User: The target is NrdH-redoxin from Bacillota: MAHKVEVYVQPGCADCRQAEEFLRELGIPFESYDVTADPEAYDRLVNRYESRVTATVVIDGQVFRGFGRNREAIARALQD

The starting antibody Fv: VH: QVQLVQSGAEVKKPGASVKLSCKASGFTSNNFAISWVRQAPGQGLEWMGEIDQEEGGTNYAQKFQGRVTITADTSTSTAYMELSSLRSEDTAVYYCARGPSFVSDDNTPSFSTPLKSWGQGTLVTVSS VL: DIQMTQSPSSLSASVGDKVTITCHASQGIGFLLAWYQQKPGKAPKPLIYAASKLFSGVPSRFSGGGSGADYTLTISSLQPEDFATYYCQQTLELPLTFGQGTKVEIK

Backbone model:
């Protein structure tokens, strides 16, 4: 089953690099959004997803604030 | 609609402490943070610190480090701010305000945010 | 810490005037700037975030702009309810920092 996966990132974020690498290694398509460069991505993160954390991973609308701290839960969400 | 309702005005002597409350209502989860911002009479806005309502992580402005303690009670959706060793210059209106959720993790950067919803303010007067 | 400097500190204007307030950040902050309106005895009210996006319910006569480290708040046609003090805030990093405020008074 294909998932809609979004990753919200900023420059210099180690957690962000780890999130993207994890998804690439699993062959999961995702969109990556730099919230310091993209006002529309910033708006979605802050207002729609009520987060100011990078990485924030969104899978089919489910919000995970931080990748490393949520790695197991993210992996489980991707198996559905 | 999220609403923030603050405790009533306080009059304190120098050297005392004050503990203010900020009750949040109209939300469906604790996925938000509460900031405390003060305003001395005729002056601008000064951020003091914040707490994440779900995880309890805090950030403090360096000026207030050691004098301010911010706590939360998730069962009552209430944040508290305690300021110790009060001085006359601490006379101000103290606001709580809501922003997006954050985490306390060195590997997971957070950024500053606009404050969307503000409480009505609590006047604290410090005089001898 | 990022210092925010507003100008002017106050201005007098008439209903219908176009009003422009500026805000300078001590370093580049991109689009990460917000504006607030505050009336005496009231909490600040959010107006603009991300430099130019209006918060819900804010009249379209308010607009924001700017680039680099310099930003503007414009009220295209001042209304009686717009006499207030306005604050900018950088939204890049902690600590949250605000400009000193600009008081808009009736002429």
């Amino acid at each position: 089953m294909a998932h809609k996966v979004e990753v919200y990132v900023q420059p210099g974020c180690a957690d962000c690099r780890q999130a993207e690498e994890f998804l690439r290694e699993l062959g999961i398509p995702f969109e990556s959004y730099d919230v310091t460069a993209d006002p529309e991505a910033y708006d979605r993160l802050v207002n729609r997803y009520e987060s100011r954390v990078t990485a924030t991973v969104v899978i089919d609308g489910q919000v995970f604030r931080g990748f490393g701290r949520n790695r197991e839960a993210i992996a489980r969400a991707l198996q559905d | 609609q999220v609403q923030l309702v603050q405790s009533g005005a306080e009059v304190k002597k120098p050297g005392a402490s004050v503990k203010l409350s900020c009750k949040a209502s109209g939300f469906t989860s604790n996925n938000f943070a509460i900031s405390w911002v003060r305003q001395a009479p005729g002056q601008g806005l000064e951020w003091m610190g914040e707490i994440d309502q779900e995880e309890g992580g805090t950030n403090y402005a360096q000026k207030f480090q050691g004098r301010v303690t911010i706590t939360a009670d998730t069962s009552t959706s209430t944040a508290y701010m305690e300021l110790s060793s009060l001085r006359s210059e601490d006379t101000a209106v103290y606001y709580c305000a809501r922003g997006p959720s954050f985490v306390s993790d060195d590997n997971t950067p957070s950024f500053s945010t606009p404050l969307k919803s503000w409480g009505q303010g609590t006047l604290v007067t410090v005089s001898s | 810490d990022i210092q925010m400097t507003q100008s002017p500190s106050s201005l007098s204007a008439s209903v219908g005037d176009k009003v422009t307030i500026t805000c300078h950040a001590s370093q580049g902050i991109g689009f990460l700037l917000a504006w607030y309106q505050q009336k005496p005895g009231k909490a600040p009210k959010p107006l603009i975030y991300a430099a130019s996006k209006l918060f819900s319910g804010v009249p379209s006569r308010f607009s924001g702009g700017g680039s680099g480290a310099d930003y503007t708040l414009t009220i295209s046609s001042l209304q009686p309810e717009d006499f207030a003090t306005y604050y900018c805030q950088q939204t890049l990093e902690l600590p949250l920092t605000f400009g000193q405020g600009t008081k808009v008074e009736i002429k």

All structures and binding changes here are computed predictions, not laboratory measurements.

Round 1 combines VH P114T, VL Y49K and VL K53V, numbered sequentially along each chain. Does this weaken or strengthen the association?

Advisor: It is predicted to weaken it. VL K49 replaces the tyrosine's hydrogen bond and packing on target D43 with a salt bridge. VL V53 gives up a salt bridge to target E40 and contact with P39 and D43, while VH T114 makes no lasting contact. The losses may outweigh the gains, but no single mutation can be blamed.

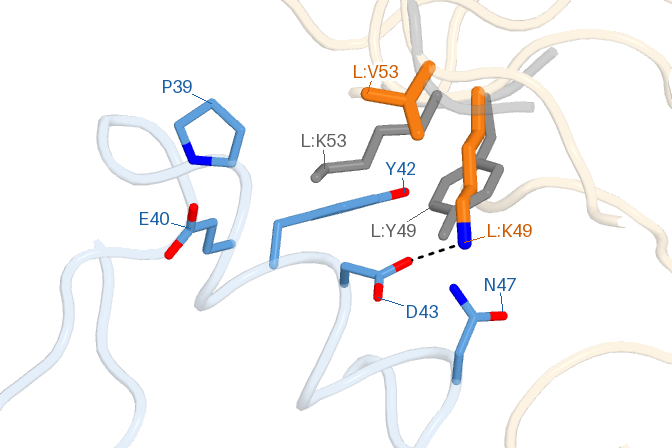
VL Y49K and VL K53V near target P39, E40 and D43, with old side chains gray, new ones orange and target residues blue. Throughout, dashed lines are the polar contacts of just the one model drawn; the discussion ignores those that don't recur across predictions.

User: Weaker or stronger: the binder with VH F102S?

Advisor: Weaker, in the prediction. Serine still touches target R52 and even adds a hydrogen bond, which suggests that a broad aromatic ring suits this arginine better than a small hydroxyl does.

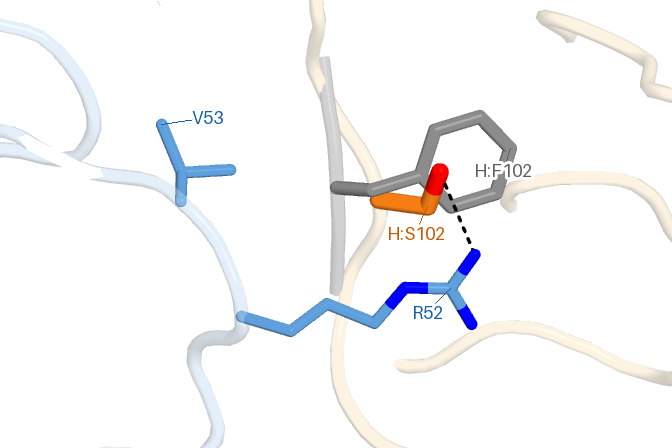
VH F102S beside target R52 and V53.

User: Is binding enhanced by VH S110N?

Advisor: No, predicted binding is essentially unaltered. Both small polar side chains only graze target R52 and V53, so little seems to depend on the choice.

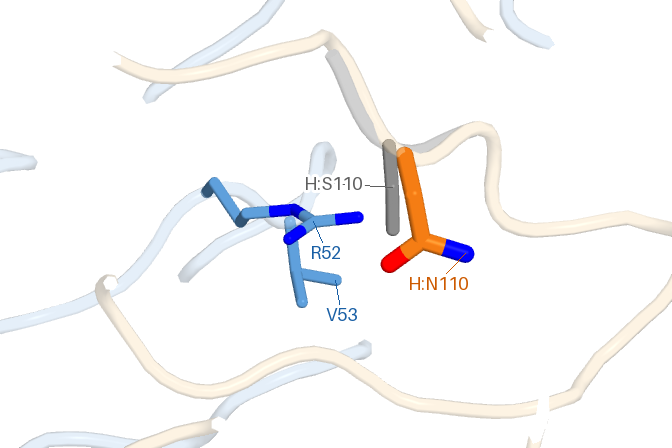
VH S110N near target R52 and V53.

User: Does VH S101W weaken or strengthen the association?

Advisor: It weakens the modelled association. Tryptophan keeps the backbone hydrogen bonds to target E50 and R52 and extends the packing from R65 to V53 and R69. Its bulk may be awkward here, but the contacts alone don't explain the decline.

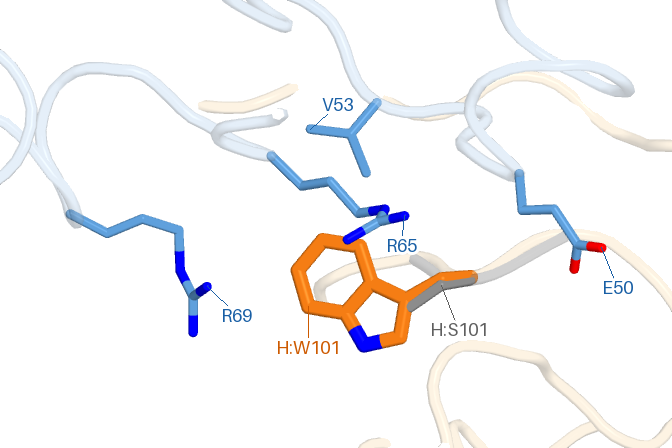
VH S101W with target E50, V53, R65 and R69.

User: Weaker or stronger with VL G30S?

Advisor: Neither, by prediction. Serine reaches target T36, where glycine has no stable contact, but this brings no clear benefit. The starting design remains the parent.

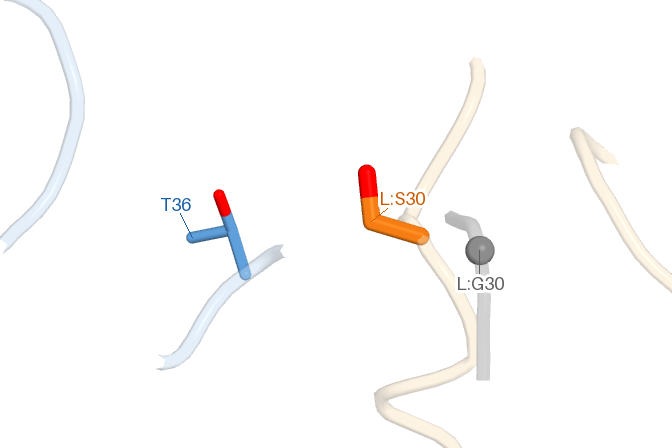
VL G30S beside target T36.

User: Does VL F31N enhance binding?

Advisor: No, predicted binding is diminished. The phenylalanine lies across target T36, A37, D38, P39 and Y42, and asparagine holds none of them. A new hydrogen bond from VL T91 to target Y42 apparently cannot replace that broad coverage.

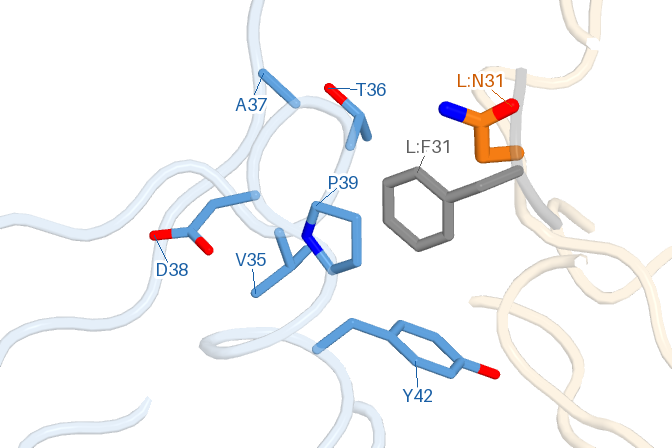
VL F31N with target V35 through P39 and Y42.

User: Does VH S101P loosen or tighten the association?

Advisor: It is expected to do neither. Proline, which has no backbone NH, still rests on target R65 but loses the backbone hydrogen bonds to target E50 and R52. The contacts leave it unclear why that loss is tolerated.

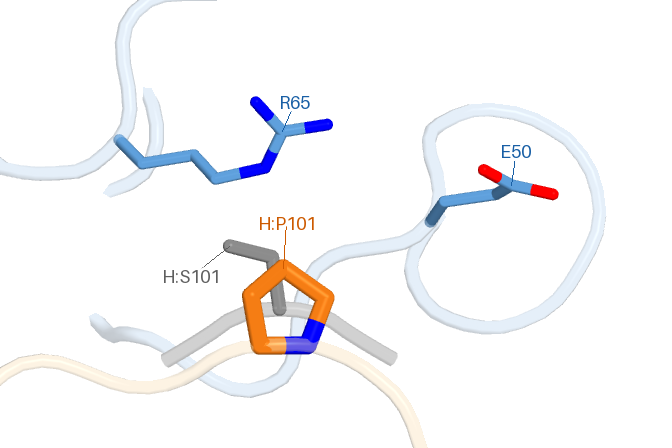
VH S101P near target E50 and R65.

User: Weaker or stronger: the binder with VH T108A?

Advisor: Neither, as computed. Threonine leans on target V53, whereas alanine meets target D15, apparently an even trade of small contacts. The parent is unchanged.

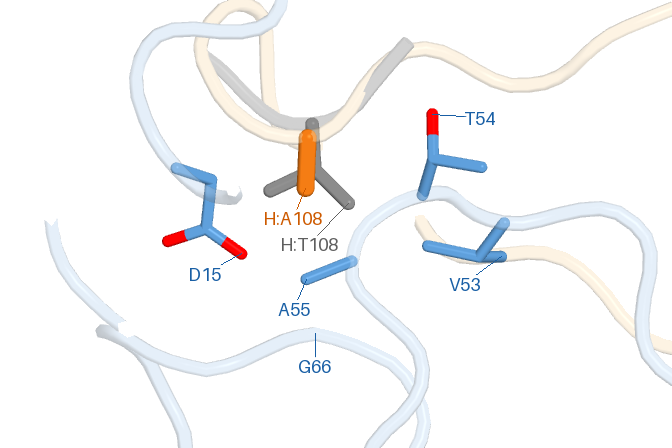
VH T108A with target D15, V53 and T54.

User: Round 9 combines VH S101A, VH P109I and VL G30S. Is binding enhanced?

Advisor: Yes, predicted binding is enhanced, and all three mutations enter the parent. VH A101 preserves serine's backbone bonds and its contact with target R65. VH I109 keeps proline's contact with target C13 and backbone bond to T54, while its branched side chain also reaches target Q10. VL S30 hydrogen-bonds to the backbone of target T36.

The isoleucine's added packing is a plausible contributor, and VL G30S alone is neutral, but this round cannot apportion the credit.

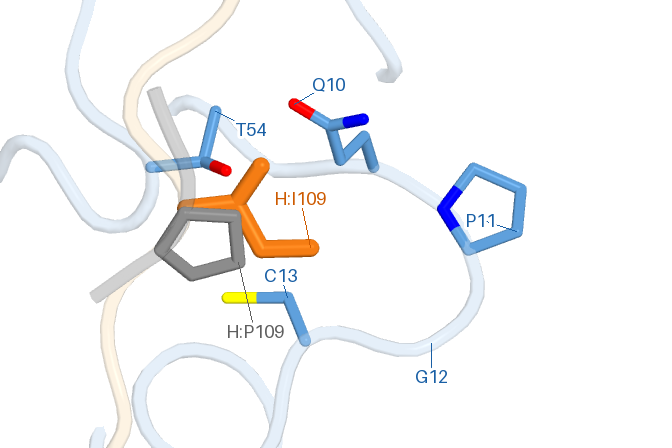
VH P109I with target Q10, C13 and T54.

User: Does VH F111L weaken or strengthen the association?

Advisor: It strengthens the predicted association and is carried forward. Leucine retains the packing against target Y42 and R52 and the backbone bonds to R52, but loses target L45, V46 and V53. Elsewhere, hydrogen bonds appear from the VH I109 backbone to target T54 and from VH K116 to the backbone of target V46. A smaller hydrophobic side chain may let the loop settle better.

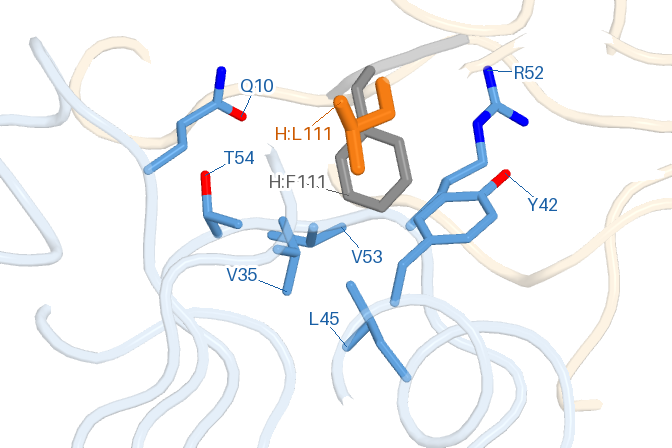
VH F111L among target Y42, L45, R52 and V53.

User: Weaker or stronger with VH D105S, VH K116H and VL F31D together?

Advisor: Far weaker by prediction, and the variant cannot be placed reliably, so its contacts are unknown. In the parent, VH D105 only brushes target R69, VH K116 hydrogen-bonds to target V46 and N47, and VL F31 covers the patch around target D38. Swapping that ring for a negative charge near an aspartate could be costly, though its effect is not isolated.

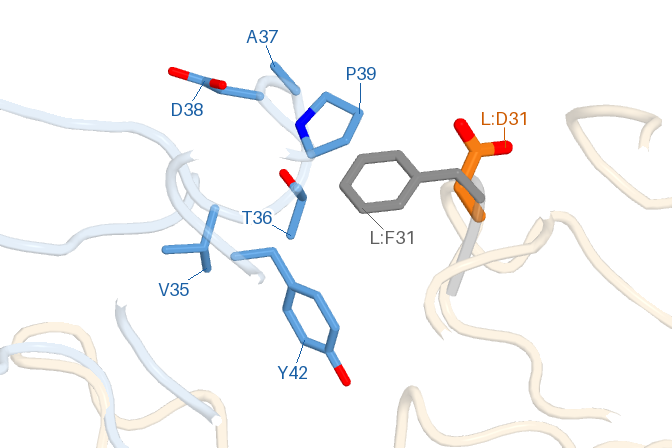
VL F31D, laid onto the parent's pose, with target V35 through P39 and Y42.

User: Is binding enhanced by VH P114E?

Advisor: Yes, modelled binding is enhanced, and this becomes the parent. Proline hardly reaches target Y42, whereas glutamate lies against it and forms a hydrogen bond. A longer side chain ending in an acceptor probably suits the tyrosine's ring and hydroxyl. VL L32 also gains contact with target T36.

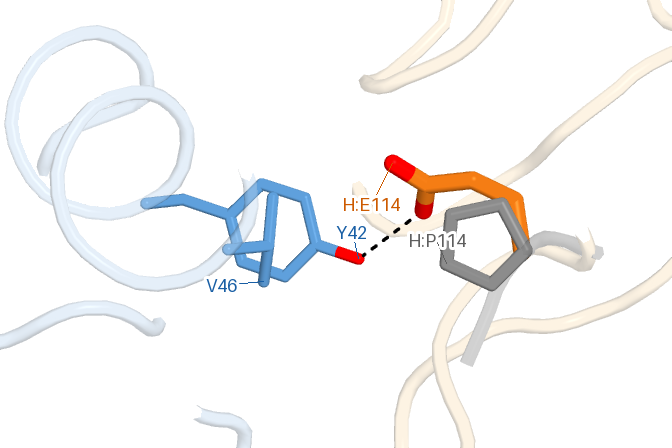
VH P114E beside target Y42 and V46.

User: Do VH F102S, VH S112Q and VL T91S together weaken or strengthen the association?

Advisor: They are predicted to weaken it. VH S102 still touches target R52, VH Q112 adds a hydrogen bond to it, and VL S91 only skims target Y42, as threonine does. Despite some gains elsewhere, VH E114 loses its packing on target Y42, and VL S30 and VL L32 lose their hydrogen bond and packing with target T36. The result agrees with VH F102S alone, though the other mutations may contribute.

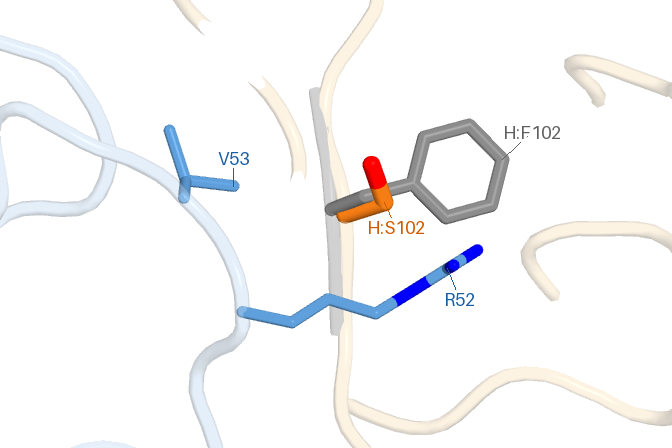
VH F102S in this combination, with target R52 and V53.

User: Weaker or stronger: the binder with VL L32F?

Advisor: Weaker, as modelled. Both side chains meet target T36 and Y42, but their surroundings change. Some contacts appear, including a salt bridge from VH D105 to target R69, while VH E114 again loses its packing on target Y42 and VL S30 its bond to target T36. The larger ring may crowd these neighbours.

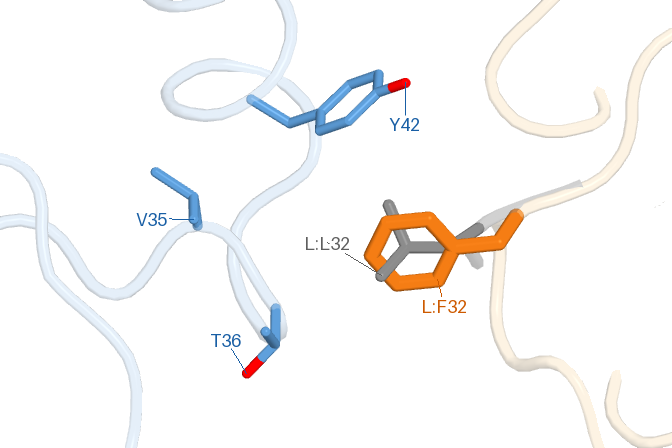
VL L32F with target V35, T36 and Y42.

User: Is binding enhanced by combining VH L111K, VL F31N and VL K53R?

Advisor: No, predicted binding is greatly diminished. VH K111 loses leucine's contact with target Y42 and its backbone bonds to R52, perhaps because a charge fits poorly in this partly hydrophobic site. VL N31 again leaves its patch uncovered, and VL R53 forms a salt bridge with target D43 instead of E40, losing P39. Of these mutations, only VL F31N has been shown unfavorable on its own in the predictions.

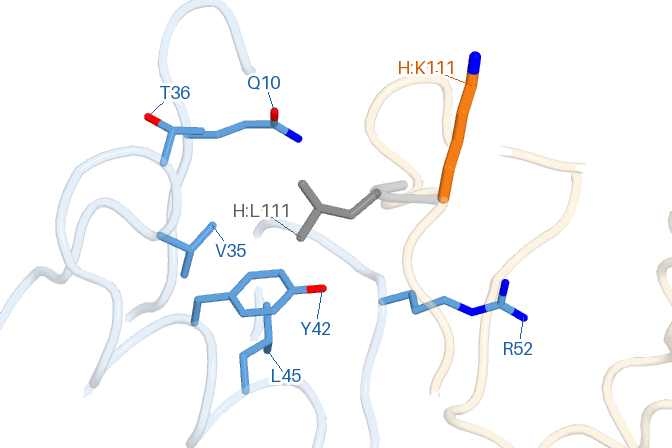
VH L111K among target V35, Y42, L45 and R52.

User: Which design is best overall?

Advisor: The parent from round 12, carrying VH S101A, P109I, F111L and P114E, plus VL G30S. Its predicted binding is far better than the starting design's, and its interface is modelled with confidence.

Its sequence: VH: QVQLVQSGAEVKKPGASVKLSCKASGFTSNNFAISWVRQAPGQGLEWMGEIDQEEGGTNYAQKFQGRVTITADTSTSTAYMELSSLRSEDTAVYYCARGPAFVSDDNTISLSTELKSWGQGTLVTVSS VL: DIQMTQSPSSLSASVGDKVTITCHASQGISFLLAWYQQKPGKAPKPLIYAASKLFSGVPSRFSGGGSGADYTLTISSLQPEDFATYYCQQTLELPLTFGQGTKVEIK

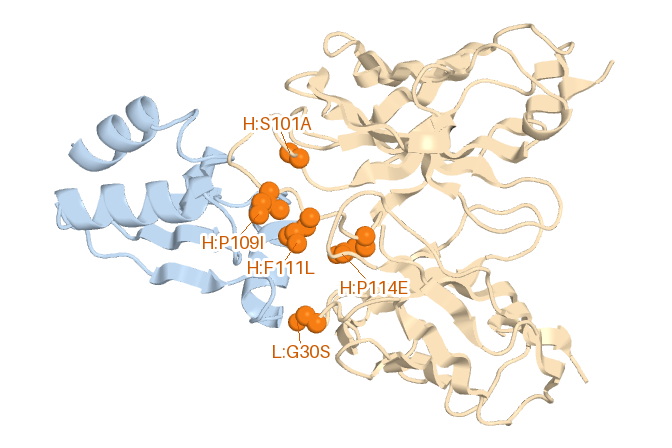
The whole final complex, with the target pale blue, the binder pale orange and side chains that differ from the start as orange spheres.

User: What does this target want from a binder?

Advisor: The predictions favor a CDR-H3 that pairs backbone with backbone: VH A101 with target E50 and R52, VH N107 with target D15, VH I109 with target T54, and VH L111 with target R52. They prefer a compact residue at VH 101, phenylalanine over serine at VH 102, and leucine over phenylalanine at VH 111. Isoleucine at VH 109 is supported only in combination. VH E50 and VH E55 form salt bridges with target R52 and R69, though neither is varied.

Around target Y42, they favor glutamate at VH 114, an aromatic ring at VL 31 and leucine at VL 32. They also support keeping VL Y49 and VL K53 opposite target D43 and E40, and VH K116 beside target N47, although these change only alongside other mutations.

They argue against extra bulk at VH 101 or VL 32, small polar replacements for VH F102 or VL F31, and probably a charge at VH 111. An added contact does not guarantee better predicted binding, so each mutation is best judged together with what its neighbours gain or lose.